# Side-chain replacements in a nanobody designed against inorganic diphosphatase

Target, inorganic diphosphatase: MTDFWKRLDELVVTSEIVIDRPEGTAHPRYPAFVYPHDYGYLEGTSSMDGDGIDVWVGSLEEGMVTAVICTIDMTKRDSEMKILLDCTPEEAKTILATHNNGPQSGILLTRNKQI

Starting nanobody (VHH): QVQLVESGGGVVQPGRSLRLSCAASGFTKGLNLMGWYRQAPGKQRELVASIITISGYTNYADSVKGRFTISRDNSKNTMYLQMNSLKPEDTAVYYCATKGPRISGRRSNDHWGQGTQVTVSS

A model of the two together, with the target as the first chain:
Amino acid sequence: MTDFWKRLDELVVTSEIVIDRPEGTAHPRYPAFVYPHDYGYLEGTSSMDGDGIDVWVGSLEEGMVTAVICTIDMTKRDSEMKILLDCTPEEAKTILATHNNGPQSGILLTRNKQI
Amino acid sequence: QVQLVESGGGVVQPGRSLRLSCAASGFTKGLNLMGWYRQAPGKQRELVASIITISGYTNYADSVKGRFTISRDNSKNTMYLQMNSLKPEDTAVYYCATKGPRISGRRSNDHWGQGTQVTVSS
């Protein structure tokens, strides 16, 4: 296991997770999109848009960082990393699909499967 | 449900050692910050040492660095605090605790033991 996942675990356990897009709520700009799971960010961290690093929260309630999704967005011309906490494989697949739409593409990286 | 049971406290002379144990039962799967905290009479509870369960990363209060060592036996689900070169100012009730990832708008899922007394006196 590389230091990347160890550092990510440390960042998550020492940060507050703020859910600002609860499961079942509509996207503020694209109301046809409904968040399939809780979505928010790590308070006190930074990403490309100046907000904290994004976090999806699944149903496992075990406190496990299971994966990350890395995105490329051709409209914003940026890339981001999104943390998946407590996500089952099926939840991760659903979440990944939301990031493979229109100008955005994502890849899923699991902590035990690296190229 | 998670239960935490501390042991190993007692009365010792300055310069001596004690080893505290914290046995966890119920559940500890996933990412948790486990730690030892202490509270001296008339003072607030303070962090002494912590360990992140999945990574093994440790952190220590400055007042105990070089003297105390936190460790964990994954096979027994037990956390230890080795306390060497004890001083009278180390006198306190010592608590073990677990803390999971914090999500705003949800109640904390922290778990605390009942504490074990450590007294360092001549």

The starting binder covered a target helix bearing Lys6, Asp9, Glu10, Val12 and Val13, the adjoining segment from Glu16 to Ile19, and a loop around Glu62 and Gly63. Its first two binding loops, CDR1 and CDR2, lay against the helix, with CDR1 also reaching Glu62 and Gly63. CDR3 paired backbone to backbone with the target strand at Ile17 and formed salt bridges with Glu16 and Asp38.

All structures and outcomes were computed, and none was measured experimentally. Residues are numbered sequentially along each chain rather than by an antibody scheme. Each round modified the incumbent, the best design up to that point.

## Round 1

Replacing lysine 29 with glutamate, tyrosine 57 with histidine and isoleucine 103 with tyrosine gave a poorer predicted binder. Glu29 lost the salt bridge to target Glu62, plausibly through like-charge repulsion, and His57 no longer rested on Glu10. Tyr103 kept target Ile17 and Ile19 and added Val57. Nearby, binder Ser104 gained target Val18, while Arg102 lost its bridge to Glu16. No single replacement could be blamed.

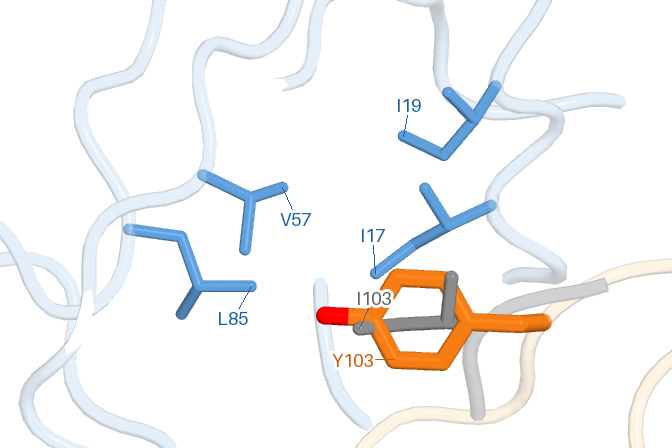
Isoleucine 103 to tyrosine near target Ile17, Ile19 and Val57, with the old side chain gray, the new one orange and target residues blue. The close-ups each come from a single predicted structure, whose polar contacts are dashed; the text goes by what most predictions agree on, which may be fewer bonds.

## Round 2

Glycine 30 to serine, leucine 31 to serine and isoleucine 52 to lysine were together predicted to be very harmful. In the incumbent, Leu31 and Ile52 both lay against the target helix, sharing Val13, while Gly30 only grazed the Glu62 loop. The variant could not be placed reliably. Trading two hydrophobic side chains for polar ones may have stripped the helix of its cover.

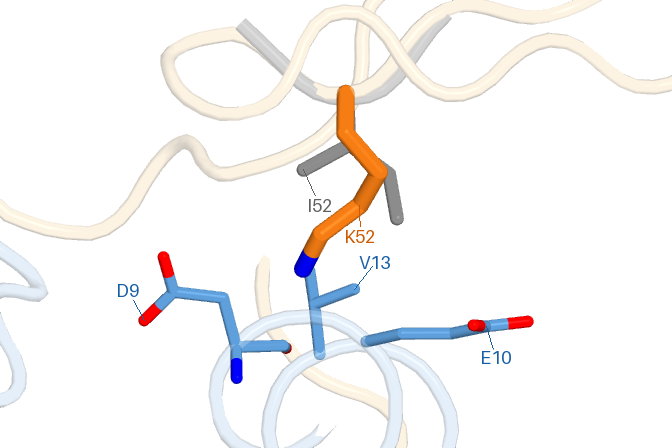
Isoleucine 52 to lysine, laid onto the earlier design's pose, with target Asp9, Glu10 and Val13.

## Round 3

With lysine 29 to arginine, arginine 102 to valine and serine 104 to threonine, the design was less likely to bind, by the model. Binder Lys29 and Arg102 had formed salt bridges with target Glu62 and Glu16, and both Arg102 and Ser104 had hydrogen-bonded to the Ile17 backbone. No dependable binding geometry emerged, so the fate of these contacts was unknown.

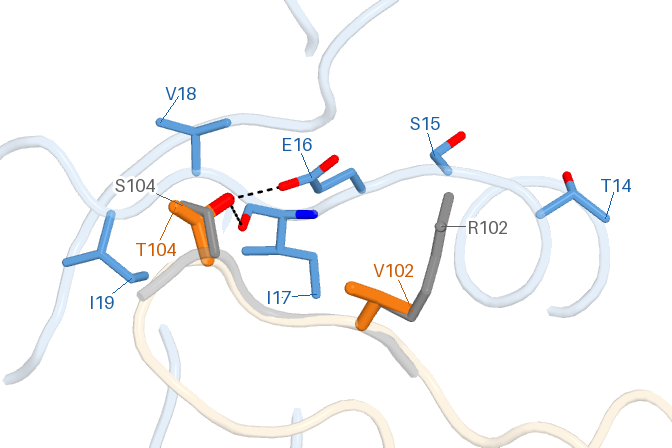
Serine 104 to threonine and arginine 102 to valine along target residues Thr14 to Ile19.

## Round 4

Proline 101 to tryptophan, made alone, was expected to hurt severely. The proline had occupied a largely nonpolar patch formed by target Val12, Gly63 and Leu85. With tryptophan, the model found no convincing arrangement of the complex, which suggested that the indole ring was too large for the space.

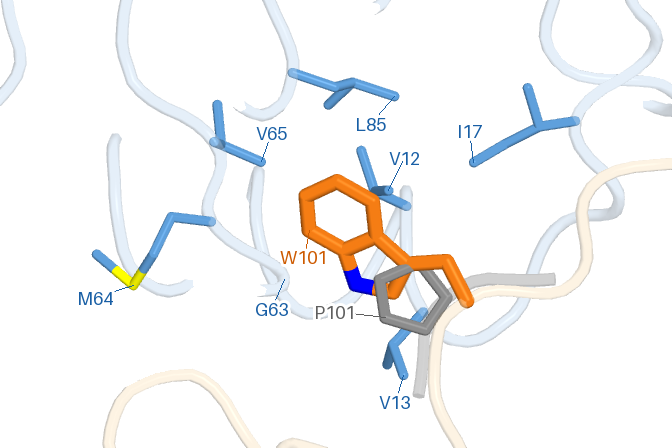
Proline 101 to tryptophan among target Val12, Gly63 and Leu85.

## Round 5

Proline 101 to isoleucine produced a better predicted binder, which became the incumbent. Ile101 met the same target residues as the proline: Val12, Gly63 and Leu85. Binder Ser104 gained contact with target Val18, although its backbone hydrogen bond to Glu16 disappeared, as did the salt bridge from Arg102. A branched aliphatic side chain may have filled the patch more fully than proline without the bulk of tryptophan.

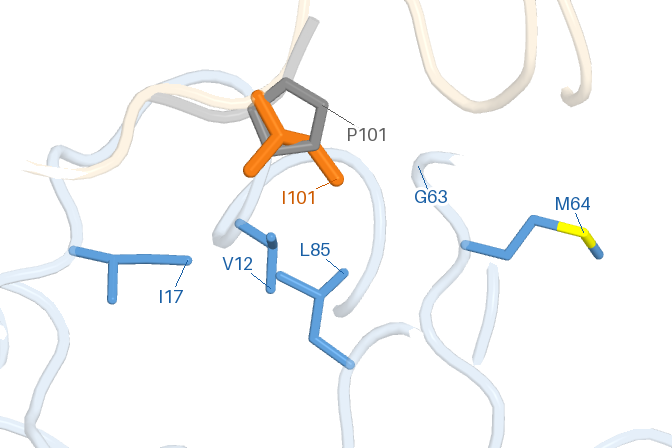
Proline 101 to isoleucine beside target Val12, Gly63 and Leu85.

## Round 6

The combination of leucine 33 to lysine, isoleucine 103 to arginine and serine 104 to tyrosine was far inferior by the score. Leu33 had lightly touched target Val13, Ile103 had rested on Ile17 and Ile19, and Ser104 had met Glu16 and Val18. The variant's position was uncertain. Placing two charges beside nonpolar target residues was a plausible cause, though the tyrosine could also have contributed.

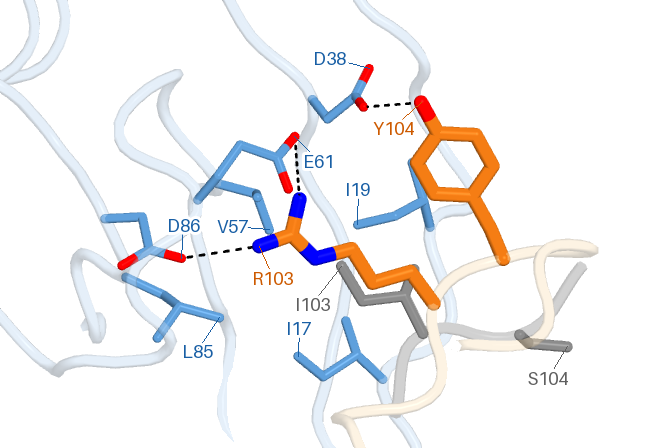
Isoleucine 103 to arginine and serine 104 to tyrosine, with target Ile17, Ile19 and Leu85.

## Round 7

Isoleucine 101 to leucine was predicted to be harmless but no improvement, so Ile101 stayed. Leucine retained target Val12, Gly63 and Leu85 and also reached Val13. Binder Ser104 exchanged its contacts with Glu16 and Val18 for a hydrogen bond to the Ile19 backbone, and Arg102 settled against Glu16. The patch appeared to accept either aliphatic isomer.

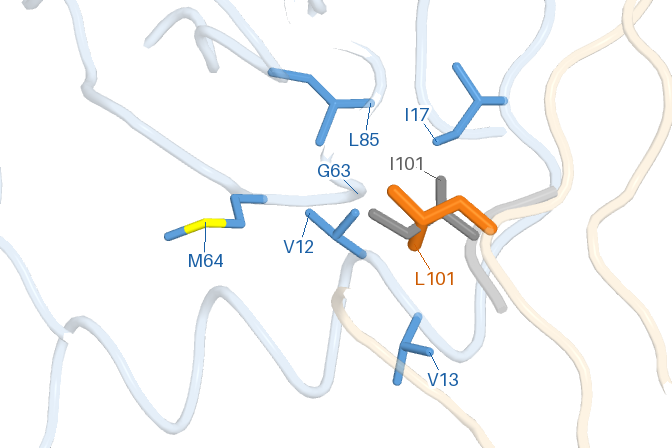
Isoleucine 101 to leucine near target Val12, Val13, Gly63 and Leu85.

## Round 8

After serine 104 to isoleucine, the design was about as likely to bind, by the model, and the incumbent stood. Isoleucine could not reproduce the serine's hydrogen bond to target Glu16, but it still lay against Glu16 and Val18 and preserved the backbone pairing with Ile17. Binder Lys29 gained a hydrogen bond to the Glu61 backbone. The serine hydroxyl therefore seemed dispensable.

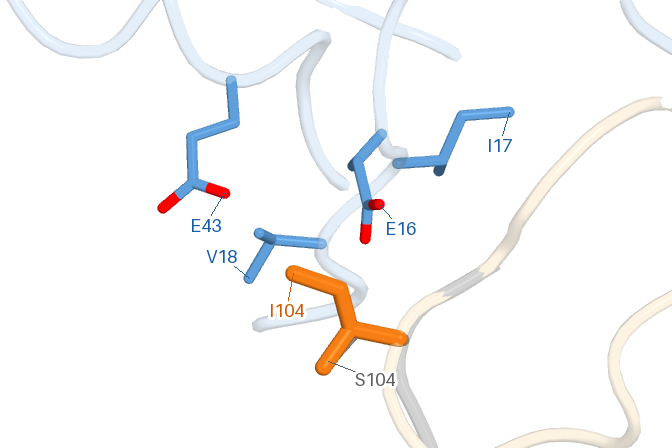
Serine 104 to isoleucine beside target Glu16, Ile17 and Val18.

## Round 9

Serine 104 to asparagine was expected neither to help nor to hurt and was not retained. Asn104 kept the pairing with target Ile17, bonded through its backbone to Glu16, and both touched and hydrogen-bonded to Ile19. Elsewhere, binder Ile54 gained target Met64 and Tyr57 gained Lys6 and Arg7, whereas Ile52 left Val13, Ile101 left Val12 and Arg106 lost its bridge to Asp38. These shifts may have cancelled out.

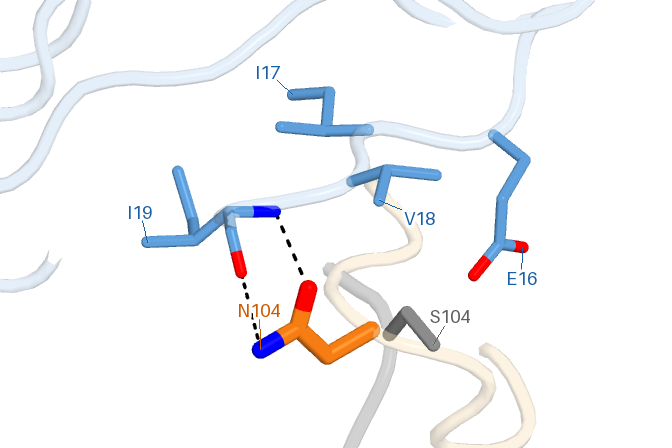
Serine 104 to asparagine along target residues Glu16 to Ile19.

## Round 10

Tyrosine 57 to phenylalanine left the design about level by the score, and the incumbent was unchanged. The ring stayed on target Glu10 and added Lys6 and Arg7, while binder Lys29 drew closer to Glu62. The tyrosine hydroxyl appeared unnecessary, and the wider contact brought no clear predicted benefit.

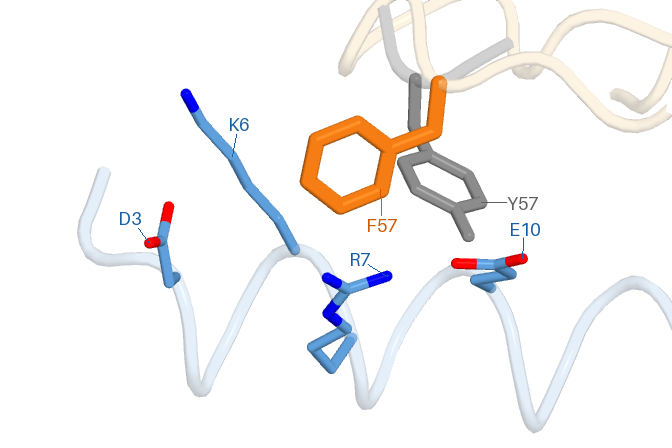
Tyrosine 57 to phenylalanine with target Lys6, Arg7 and Glu10.

## Round 11

Leucine 33 to phenylalanine, isoleucine 103 to valine and serine 104 to phenylalanine yielded a much poorer predicted binder. The original residues had bordered target Val13 and the stretch from Glu16 to Ile19, but the variant had no trustworthy placement. As in round 6, position 33 changed while position 104 became aromatic, so either could have been responsible, as could the shorter side chain at 103.

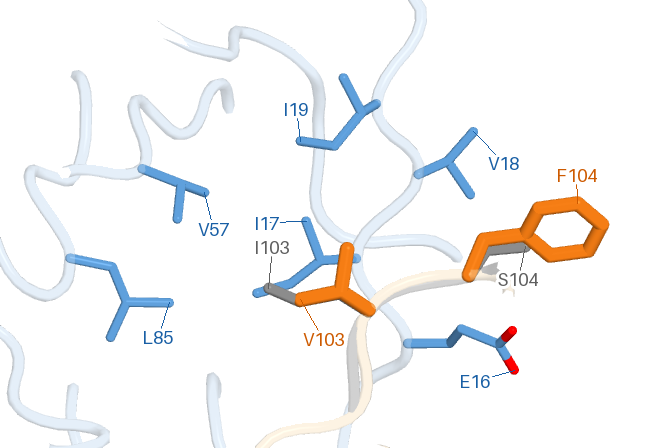
Serine 104 to phenylalanine and isoleucine 103 to valine near target Glu16, Ile17, Val18 and Ile19.

## Round 12

Changing lysine 29 to leucine, glycine 30 to tyrosine and leucine 33 to phenylalanine made the design far less likely to bind, by the model. All three positions had touched the target only lightly. Leu29 and Phe33 made no lasting contact, and Tyr30 merely brushed target Glu62. The unchanged binder Leu31 lost both its contact with Val13 and its backbone hydrogen bond to Gly63, suggesting that its new neighbours had displaced CDR1.

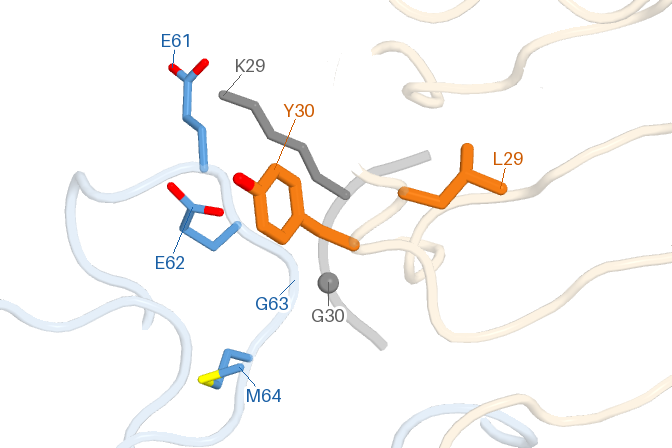
Glycine 30 to tyrosine and lysine 29 to leucine beside target residues Glu61 to Met64.

## Round 13

Serine 55 to threonine, tyrosine 57 to arginine and glycine 100 to lysine were jointly predicted to be harmful. Thr55 stayed on target Lys6, Arg57 added a salt bridge to Glu10, and Lys100 lacked even the glycine's faint contact with Val13. Binder Ile101 gained Val13, and Ser104 traded a hydrogen bond to Glu16 for one to the Ile17 backbone. The contacts did not clearly explain the decline.

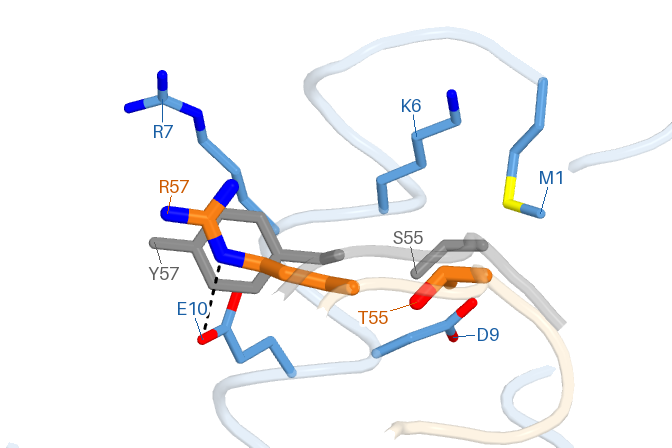
Serine 55 to threonine and tyrosine 57 to arginine with target Lys6, Arg7 and Glu10.

## Round 14

A variant carrying tyrosine 57 to glutamate, isoleucine 103 to leucine and serine 104 to arginine was superior by the score and became the incumbent. Arg104 kept the contacts with target Glu16 and Val18 and the backbone pairing with Ile17, and it formed salt bridges with Glu16 and Glu43. The other positions lost contact: Leu103 held Ile17 but not Ile19, and Glu57 left Glu10 and only skimmed Lys6. A long, positive side chain reaching both acidic residues was the likeliest source of the gain, although no variant isolated it.

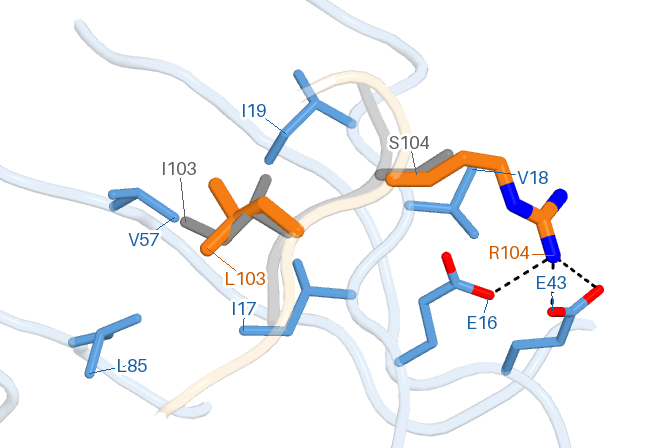
Serine 104 to arginine and isoleucine 103 to leucine with target Glu16, Ile17, Val18 and Glu43.

## Round 15

Serine 55 to aspartate was expected to hurt. Both residues lay against target Lys6, and the aspartate formed no salt bridge despite the complementary charge. The unchanged contact left the result unexplained, though the cost of partly burying an unpaired carboxylate was one possibility.

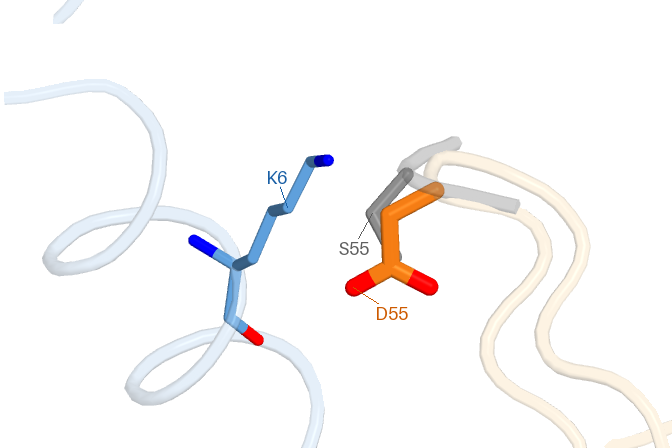
Serine 55 to aspartate next to target Lys6.

## Round 16

Asparagine 32 to phenylalanine, serine 55 to arginine and arginine 102 to glutamine resulted in a far poorer predicted binder. Asn32 had grazed target Val13, Ser55 had met Lys6, and Arg102 had hydrogen-bonded to the backbones of Thr14 and Ile17. The model could not settle on a complex. Repulsion between binder Arg55 and target Lys6, crowding by Phe32 and loss of the Arg102 side chain were all possible causes.

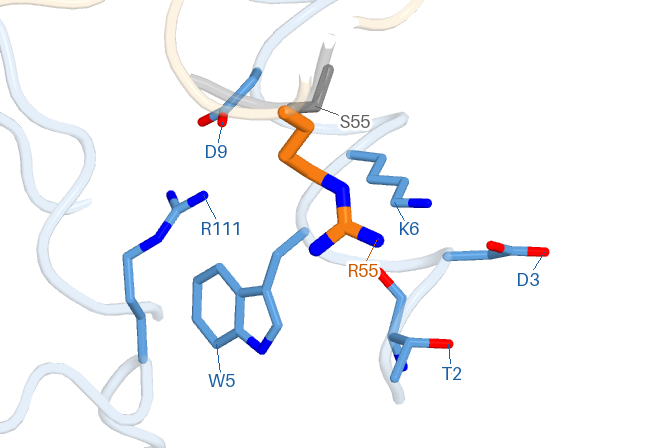
Serine 55 to arginine, laid onto the earlier design's pose, near target Trp5, Lys6, Asp9 and Arg111.

## Round 17

Glycine 100 to phenylalanine was predicted to be very harmful. The glycine had made only marginal contact with target Val13, and the variant could not be positioned with confidence. Since lysine here had also accompanied a decline, CDR3 may have depended on glycine's small size or backbone freedom to present the residues that followed.

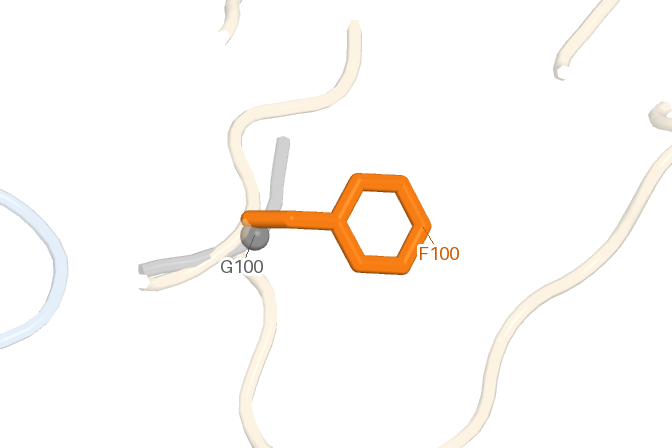
Glycine 100 to phenylalanine, with no target residue close enough to be drawn.

## Final design and target preferences

The best design overall: QVQLVESGGGVVQPGRSLRLSCAASGFTKGLNLMGWYRQAPGKQRELVASIITISGETNYADSVKGRFTISRDNSKNTMYLQMNSLKPEDTAVYYCATKGIRLRGRRSNDHWGQGTQVTVSS

It carried proline 101 to isoleucine from round 5, together with tyrosine 57 to glutamate, isoleucine 103 to leucine and serine 104 to arginine from round 14. It was a far better predicted binder than the starting nanobody, and its interface was modelled with confidence.

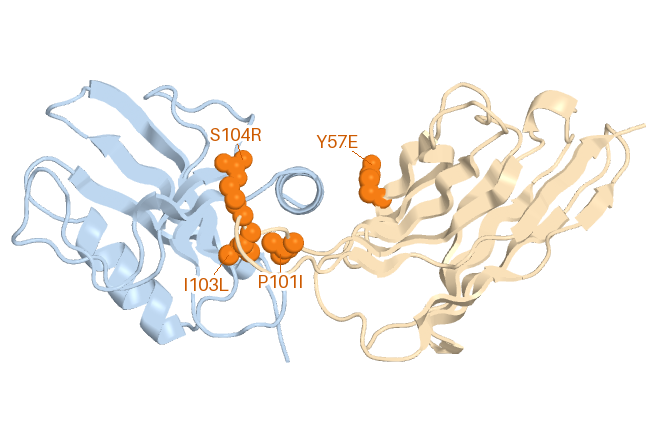
The whole final complex, with the target pale blue, the binder pale orange and the side chains that differ from the start as orange spheres.

The predictions favored a binder with an aliphatic core flanked by charge pairs. The clearest evidence concerned binder position 101, where isoleucine or leucine suited the target's Val12, Gly63 and Leu85 better than proline did. Binder Leu31, Leu33 and Ile52 covered the helix around Val13, Ile54 met Met64, and isoleucine or leucine at 103 rested on Ile17. Backbone hydrogen bonds joined binder positions 102 and 104 to target Ile17, and position 31 to Gly63.

Around this core, the favored design set positive side chains against the target's acids: Lys29 with Glu62, Arg106 with Asp38, and Arg104 with Glu16 and Glu43. Position 104 also tolerated serine, isoleucine and asparagine. Serine was preferred to aspartate at 55, and extra contact from position 57 brought no evident advantage.

The predictions argued directly against tryptophan at 101 and phenylalanine in place of Gly100. On the weaker evidence of combined replacements, they also discouraged polar or charged residues at binder positions 31, 33, 52 and 103, aromatic residues at 104 or around Leu31, and the removal of Lys29 or Arg102.